The target is a phosphotyrosine protein phosphatase I domain-containing protein from a Cytophagaceae bacterium.

Target sequence: MKKNILIVCDNNTLYSKLAEAYFKKYAGHWKNIFSAGINIDSVLVSETLKVILAEDNLESTIDYTLKSVKEYNLNSFDYIIALTEQSFNDLKKELPEDRIILVNIETIRGQKMNSLESINDKIKLELFEFVKKGPIKRWLELN

Starting nanobody, numbered sequentially along the chain: EVQLVESGGGLVQAGGSLRLSCVASGIIISSYAMAWYRQPPGNERDWVATIYRSRTAYADSVKGRFTVSRDNAKNTLYLQMNSLEPEDTATYYCWDIGNQIWGQGTLVTVSS

Backbone model:
């Protein structure tokens, strides 16, 4: 049975949508991939996100509708991945900490990331390692 | 600290042209997807145009009239606005998708 994975960031406008698209590309055959935000903003960035994803021909892989975590039954997911410290801390209010995996895309080795390309590369690298180079279960359990 | 400073707005007659500039500091704009938004008086901010790497995209209402570009050496984003219409009256903001800070904007008023 395919595992259900929810990827969460603060507002589901950019990073969790990017991660959903790339995760679907690399793991969508084996996993059901969803994304959501803790709080959702307006659709101010959806057109820009399409332009970004078009660079990798992924603009058709996701639903651009903003989704809140409140729209989901969080207990129905096998894994929940938080992309920021803020979203991780907010999720802990609803779920035990051991149900949530932090993959912090805002920093590299404690340094704040300062380009979209660096953040996008980190997302691709983390998902590639997750799918291609290590047991997906072990990575999820260690983080 | 990231700062985006818009300029070039003003009063212009319908059919006229303006070029807006957005000078960035604290980021390298070629490393980001950059966009223009506008907020008509009393309304929400609307997307206008995006530039990322070699790709550009435009709202339907401005296609063929507006052109987004950048000068990487000057770390400056541009919006060339031609054939302006009264409906283009708005405060224009430049925007980096990775930041969520809006500057003061630059007001464009198009008179009939």

All structures and outcomes here are computed predictions, and none has been tested experimentally.

Binder Gly98, in CDR3, only grazes target Tyr15. Is the Gly98 to Phe mutant a predicted improvement over the starting nanobody? Yes, a large one, and it becomes the template for further mutations. The ring packs against target Leu14, Tyr15 and Ile119, although binder Tyr52 loses target Val51 and binder Ile97 loses target Ile52. Phenylalanine probably buries a hydrophobic patch that glycine leaves uncovered.

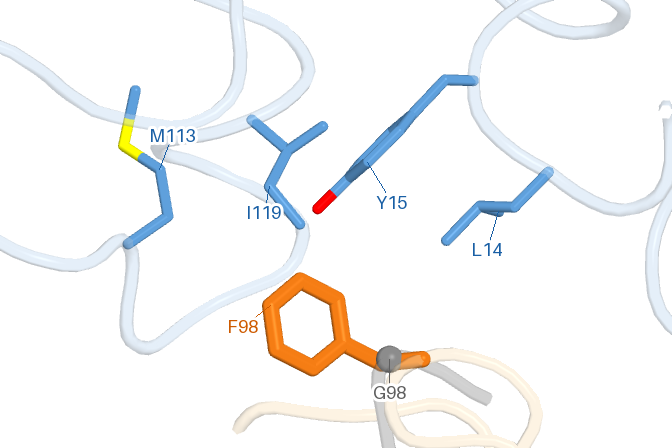
Gly98 to Phe near target Leu14, Tyr15 and Ile119, with the old side chain gray, the new one orange and target residues blue. In every panel, a dashed line is a polar contact in that particular model; a bond that most other predictions lack is treated as absent in the text.

Next door, binder Asn99 has no steady contact with the target. If the Asn99 to Ser mutant were built, would it be expected to beat the template? Probably not; they would be even, so Asn99 stays. Serine finds no lasting partner either, and binder Ile97 regaining target Ile52 brings no evident benefit.

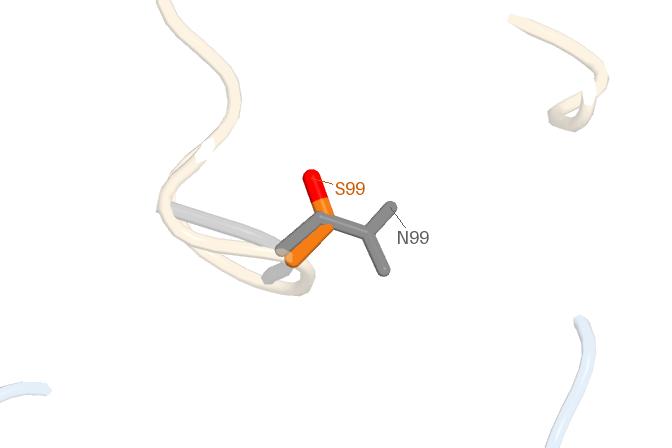
Asn99 to Ser, with no target residue close enough to draw.

Binder Ala33, in CDR1, rests on target Ile52, while binder Ile97, in CDR3, lies against target Leu14, Val45 and Thr48. How do Ala33 to Pro and Ile97 to Asp together affect predicted binding? Very unfavourably: no reliable pose emerges. Proline may distort the backbone and aspartate may bury a charge in a greasy site, but their effects cannot be separated.

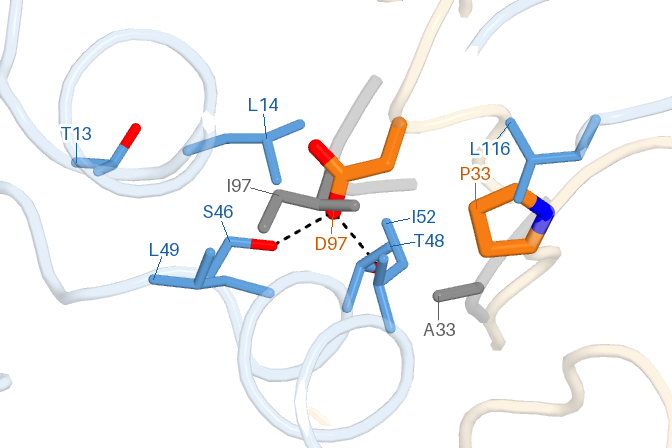
Ala33 to Pro and Ile97 to Asp near target Leu14, Thr48, Leu49 and Ile52.

Is Ile97 to Glu alone, replacing the same packing on target Leu14, Val45 and Thr48, predicted to harm or help the complex? It harms it. Glutamate keeps target Leu14 and hydrogen-bonds to target Ser46 and Thr48, but binder Tyr37 and Thr50 lose their hydrogen bonds to the target. The new polar contacts apparently fail to repay those losses and the cost of taking a carboxylate out of water.

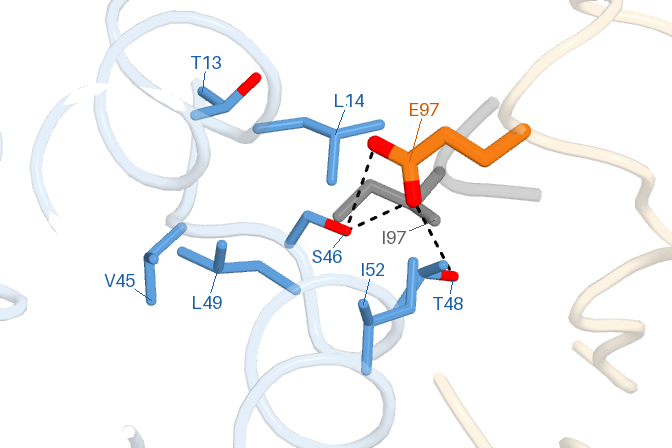
Ile97 to Glu near target Leu14, Val45, Ser46 and Thr48.

Binder Arg53, in CDR2, leans on target Glu55 and forms salt bridges with it and with target Glu117. Would the Arg53 to Phe mutant be expected to outcompete the template? No, it would plausibly lose by a wide margin, and it cannot be placed with confidence. A wholly nonpolar ring is probably a poor neighbour for two carboxylates.

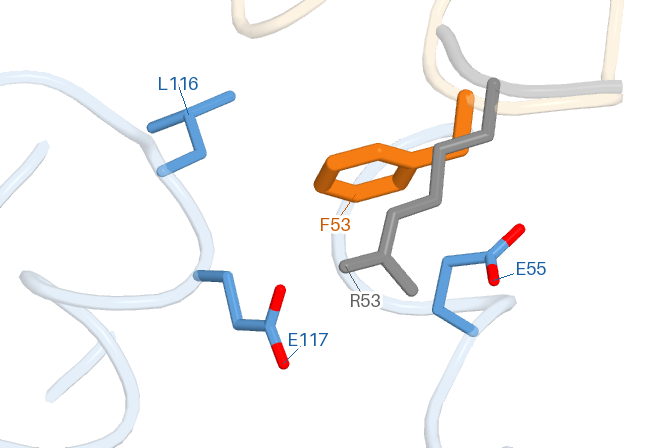
Arg53 to Phe, laid onto the template's pose, near target Glu55, Leu116 and Glu117.

Binder Arg55, also in CDR2, packs on target Ala54 and Glu55, hydrogen-bonding to the backbone of the first and forming a salt bridge with the second. Does the Arg55 to Asp mutant retain less predicted affinity than the template? Yes, far less, with no dependable pose. Reversing the charge likely turns attraction to target Glu55 into repulsion, and aspartate cannot donate the hydrogen bond.

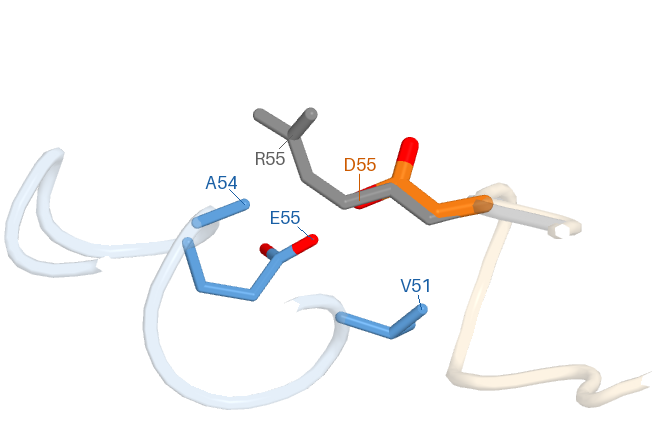
Arg55 to Asp, laid onto the template's pose, near target Val51, Ala54 and Glu55.

Binder Tyr52, in CDR2, covers target Ile52, Glu55 and Leu116, and binder Phe98 covers target Leu14, Tyr15 and Ile119. Is the mutant combining Tyr52 to Gln and Phe98 to Tyr a predicted improvement? No, it is a long step backward, and its placement is uncertain. Both mutations add polarity against largely hydrophobic surfaces, so either could be responsible.

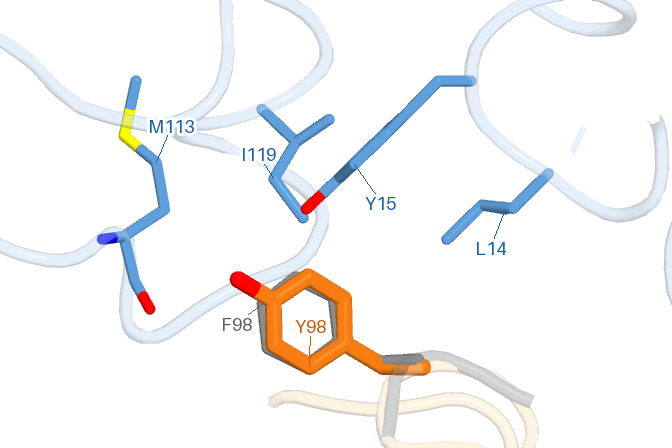
The mutant's Phe98 to Tyr, laid onto the template's pose, near target Leu14, Tyr15 and Ile119.

Suppose binder Tyr52, with its contacts to target Ile52, Glu55 and Leu116, is enlarged. Would the Tyr52 to Trp mutant be expected to beat the template? Probably not; it would fall short. Tryptophan keeps target Ile52 and Leu116 and reaches Val51, but lets go of Glu55. The double ring may fit this spot less well than a single one.

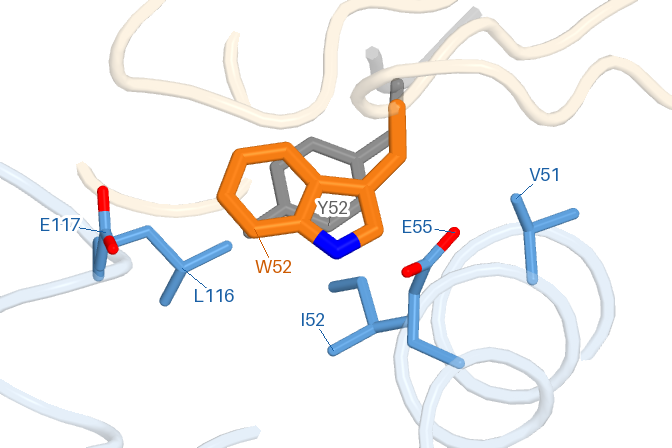
Tyr52 to Trp near target Val51, Ile52, Glu55 and Leu116.

Binder Tyr32, in CDR1, packs on target Asn114 and Ser115 and hydrogen-bonds to the Asn114 backbone. Binder Arg53 pairs with target Glu55 and Glu117. What do Tyr32 to Phe and Arg53 to His do to predicted binding? They leave it about unaltered, and the template stands. The hydrogen bond and both salt bridges vanish, while the packing survives. Since histidine is tolerated here and phenylalanine is not, position 53 may need polarity more than a full charge.

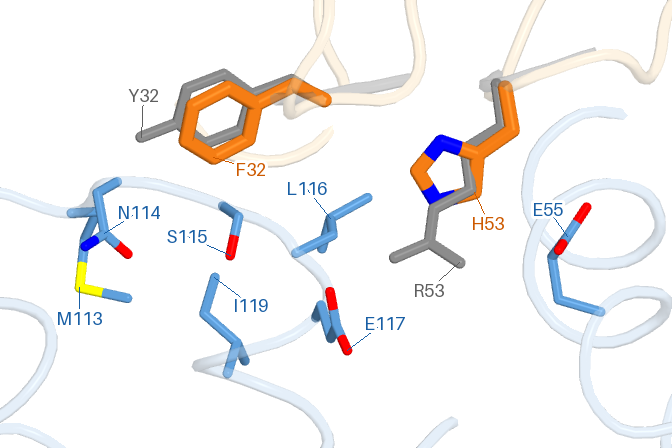
Tyr32 to Phe and Arg53 to His near target Glu55, Asn114, Ser115 and Glu117.

Are Tyr32 to Arg and Tyr52 to Thr, replacing the rings on target Asn114 and Ser115 and on target Ile52, Glu55 and Leu116, harmful or helpful in the modelled complex? Harmful. Arginine merely brushes target Met113 and Ile119. Threonine gains target Val51 and a hydrogen bond to Glu55 but misses Leu116, and binder Arg55 loses its salt bridge. Several new hydrogen bonds seem unable to compensate, though neither mutation can be singled out.

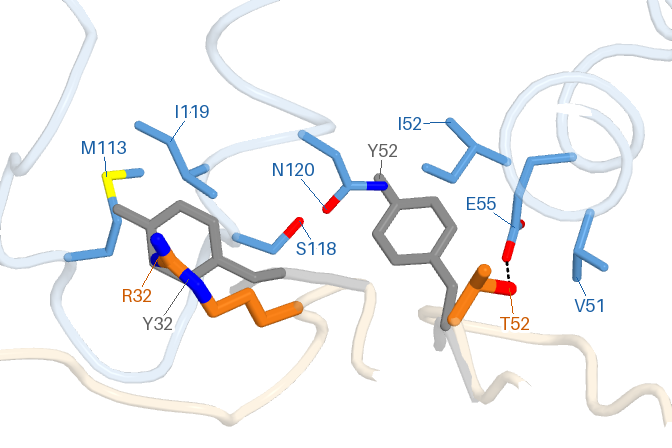
Tyr32 to Arg and Tyr52 to Thr, with the template laid onto the new pose, near target Val51, Ile52, Glu55 and Met113.

Binder Ala33 touches target Ile52 with its lone methyl group. Would the Ala33 to Val mutant be expected to outcompete the template? No, it would plausibly lose badly. Valine touches the same residue, so the contacts do not explain the drop. There may simply be too little room for a branched side chain.

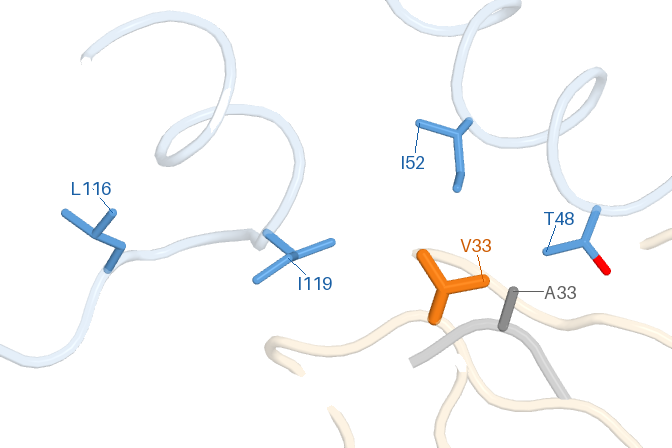
Ala33 to Val near target Thr48, Ile52 and Leu116.

In CDR2, binder Thr50 hydrogen-bonds to target Thr48 and packs on Thr48 and Val51, while binder Tyr52 lies over target Ile52, Glu55 and Leu116. Do Thr50 to Leu and Tyr52 to Met leave less predicted affinity? Yes, much less, and no convincing pose is found. Leucine cannot make threonine's hydrogen bond and methionine lacks a flat ring; either loss could matter.

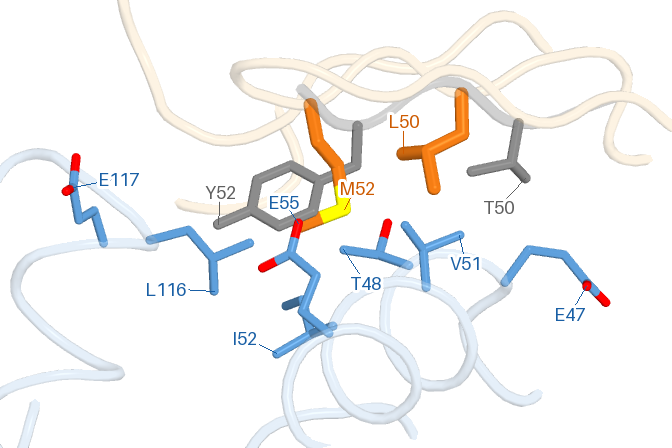
Thr50 to Leu and Tyr52 to Met near target Thr48, Val51, Ile52 and Leu116.

Binder Ser31, in CDR1, sits against target Ser115 and shares a backbone-to-backbone hydrogen bond with target Leu116. Is the Ser31 to Arg mutant a predicted improvement? No, it is on par, and serine stays. Arginine preserves both contacts and adds none, suggesting that the backbone does most of the work here.

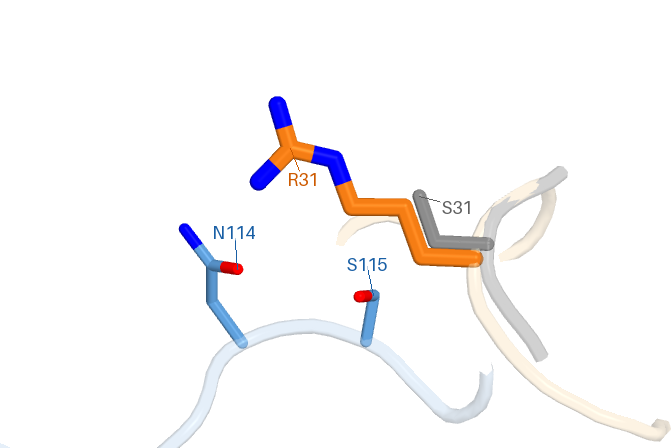
Ser31 to Arg near target Asn114 and Ser115.

Binder Tyr32 contacts target Asn114 and Ser115, and binder Tyr52 contacts target Ile52, Glu55 and Leu116. Would a mutant with Tyr32 to Asn and Tyr52 to Phe be expected to beat the template? Probably not; they would be level, so the template is kept. Asparagine only skims target Leu116, whereas phenylalanine holds all three of tyrosine's partners. Unless the effects cancel, both the ring at 32 and the hydroxyl at 52 appear dispensable.

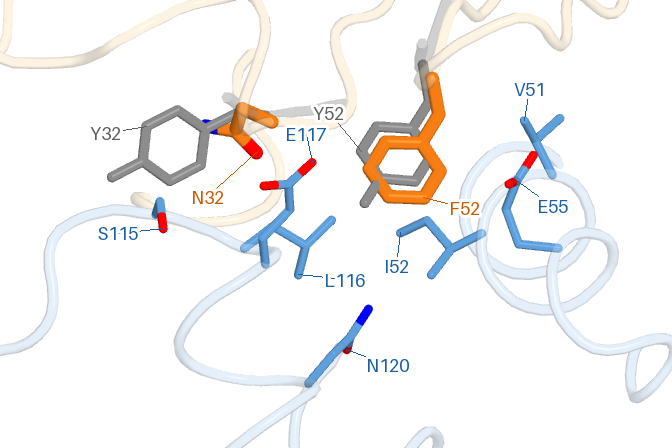
Tyr32 to Asn and Tyr52 to Phe near target Ile52, Glu55, Ser115 and Leu116.

Binder Arg55 engages target Ala54 and Glu55, while binder Ala57, further along CDR2, hardly reaches target Val51. What is the predicted effect of Arg55 to Tyr with Ala57 to Asp? Binding suffers greatly, and the pose is unresolved. The pair removes a positive charge and adds a negative one near an acidic stretch of the target, and either could hurt.

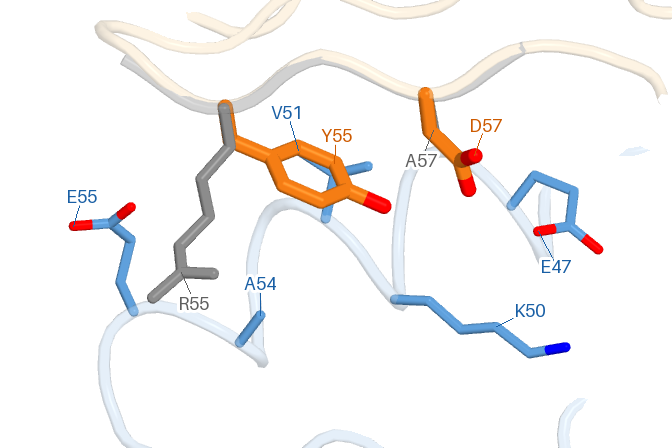
Arg55 to Tyr and Ala57 to Asp, laid onto the template's pose, near target Glu47, Val51, Ala54 and Glu55.

Binder Tyr32 lies on target Asn114 and Ser115, and binder Phe98 on target Leu14, Tyr15 and Ile119. Are Tyr32 to Asn and Phe98 to Leu predicted to harm or help the complex? They help, and this mutant becomes the template. Asparagine makes only glancing contacts, while leucine leaves phenylalanine's patch for target Asn114 and Ser115. Binder Ile97 trades target Val45 for Ile52. Leucine may be using space that tyrosine vacates, but the gain can only be credited to the pair.

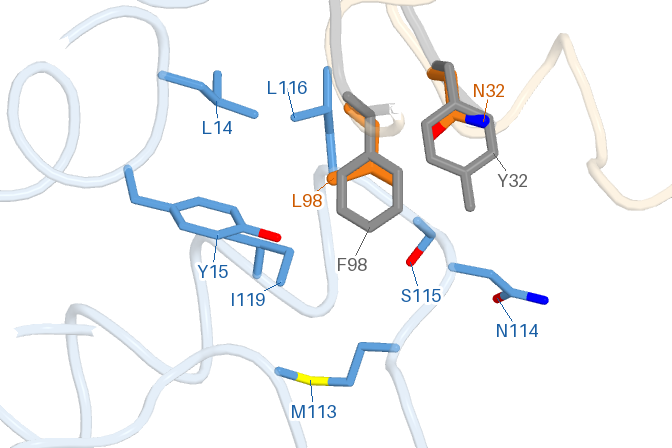
Tyr32 to Asn and Phe98 to Leu near target Leu14, Tyr15, Asn114, Ser115 and Ile119.

In this template, binder Ile97 packs on target Leu14, Thr48, Leu49 and Ile52, and binder Tyr52 on target Ile52, Glu55 and Leu116. Would a mutant with Tyr52 to Phe and Ile97 to Glu be expected to outcompete it? No, it would plausibly lose heavily. Phenylalanine keeps its partners, while glutamate hydrogen-bonds to target Ser46 but gives up Leu49 and Ile52. The pose shifts, detaching binder Tyr37 and Trp95 from the target's Val43 to Val45 loop. Glutamate is the likelier cause, since it also hurts on its own in the earlier template.

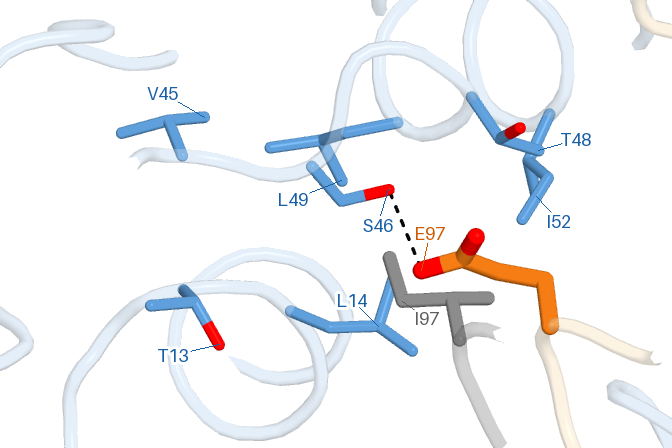
The mutant's Ile97 to Glu near target Leu14, Ser46, Thr48, Leu49 and Ile52.

The best design overall carries Tyr32 to Asn and Gly98 to Leu, and is predicted to bind far better than the starting nanobody, with a confidently modelled interface.

Its sequence: EVQLVESGGGLVQAGGSLRLSCVASGIIISSNAMAWYRQPPGNERDWVATIYRSRTAYADSVKGRFTVSRDNAKNTLYLQMNSLEPEDTATYYCWDILNQIWGQGTLVTVSS

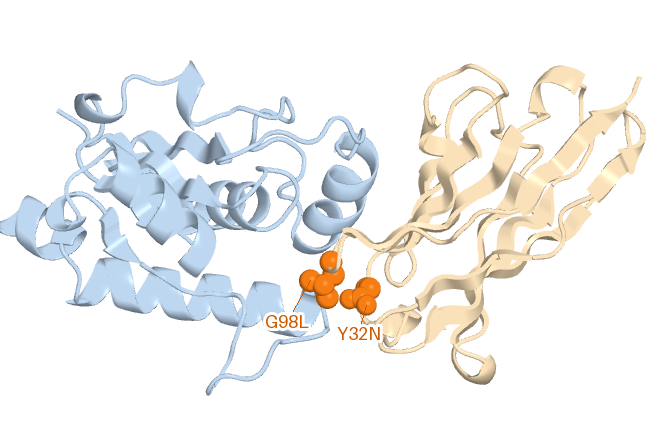
The whole final complex, target pale blue and binder pale orange, with the side chains that differ from the start as orange spheres.

Against this target, the predictions favor a hydrophobic centre with polar edges. In the binder, that means isoleucine at 97 against target Leu14, Thr48, Leu49 and Ile52, a small alanine at 33, and a single aromatic ring at 52 over target Ile52, Glu55 and Leu116. Position 98 does well with a sizeable hydrophobic side chain, best as leucine paired with Asn32. Facing target Glu55 and Glu117, the predictions favor arginine at binder position 55 and arginine or histidine at 53.

Binder Tyr37, Trp95 and Trp102 hold the target's Val43 to Val45 loop, though they are never varied, and binder Thr50 hydrogen-bonds to target Thr48. Binder positions 31 and 99 tolerate the substitutions tried. The predictions argue against acidic side chains at binder positions 55 and 97, phenylalanine at 53, and extra bulk at 33 or 52.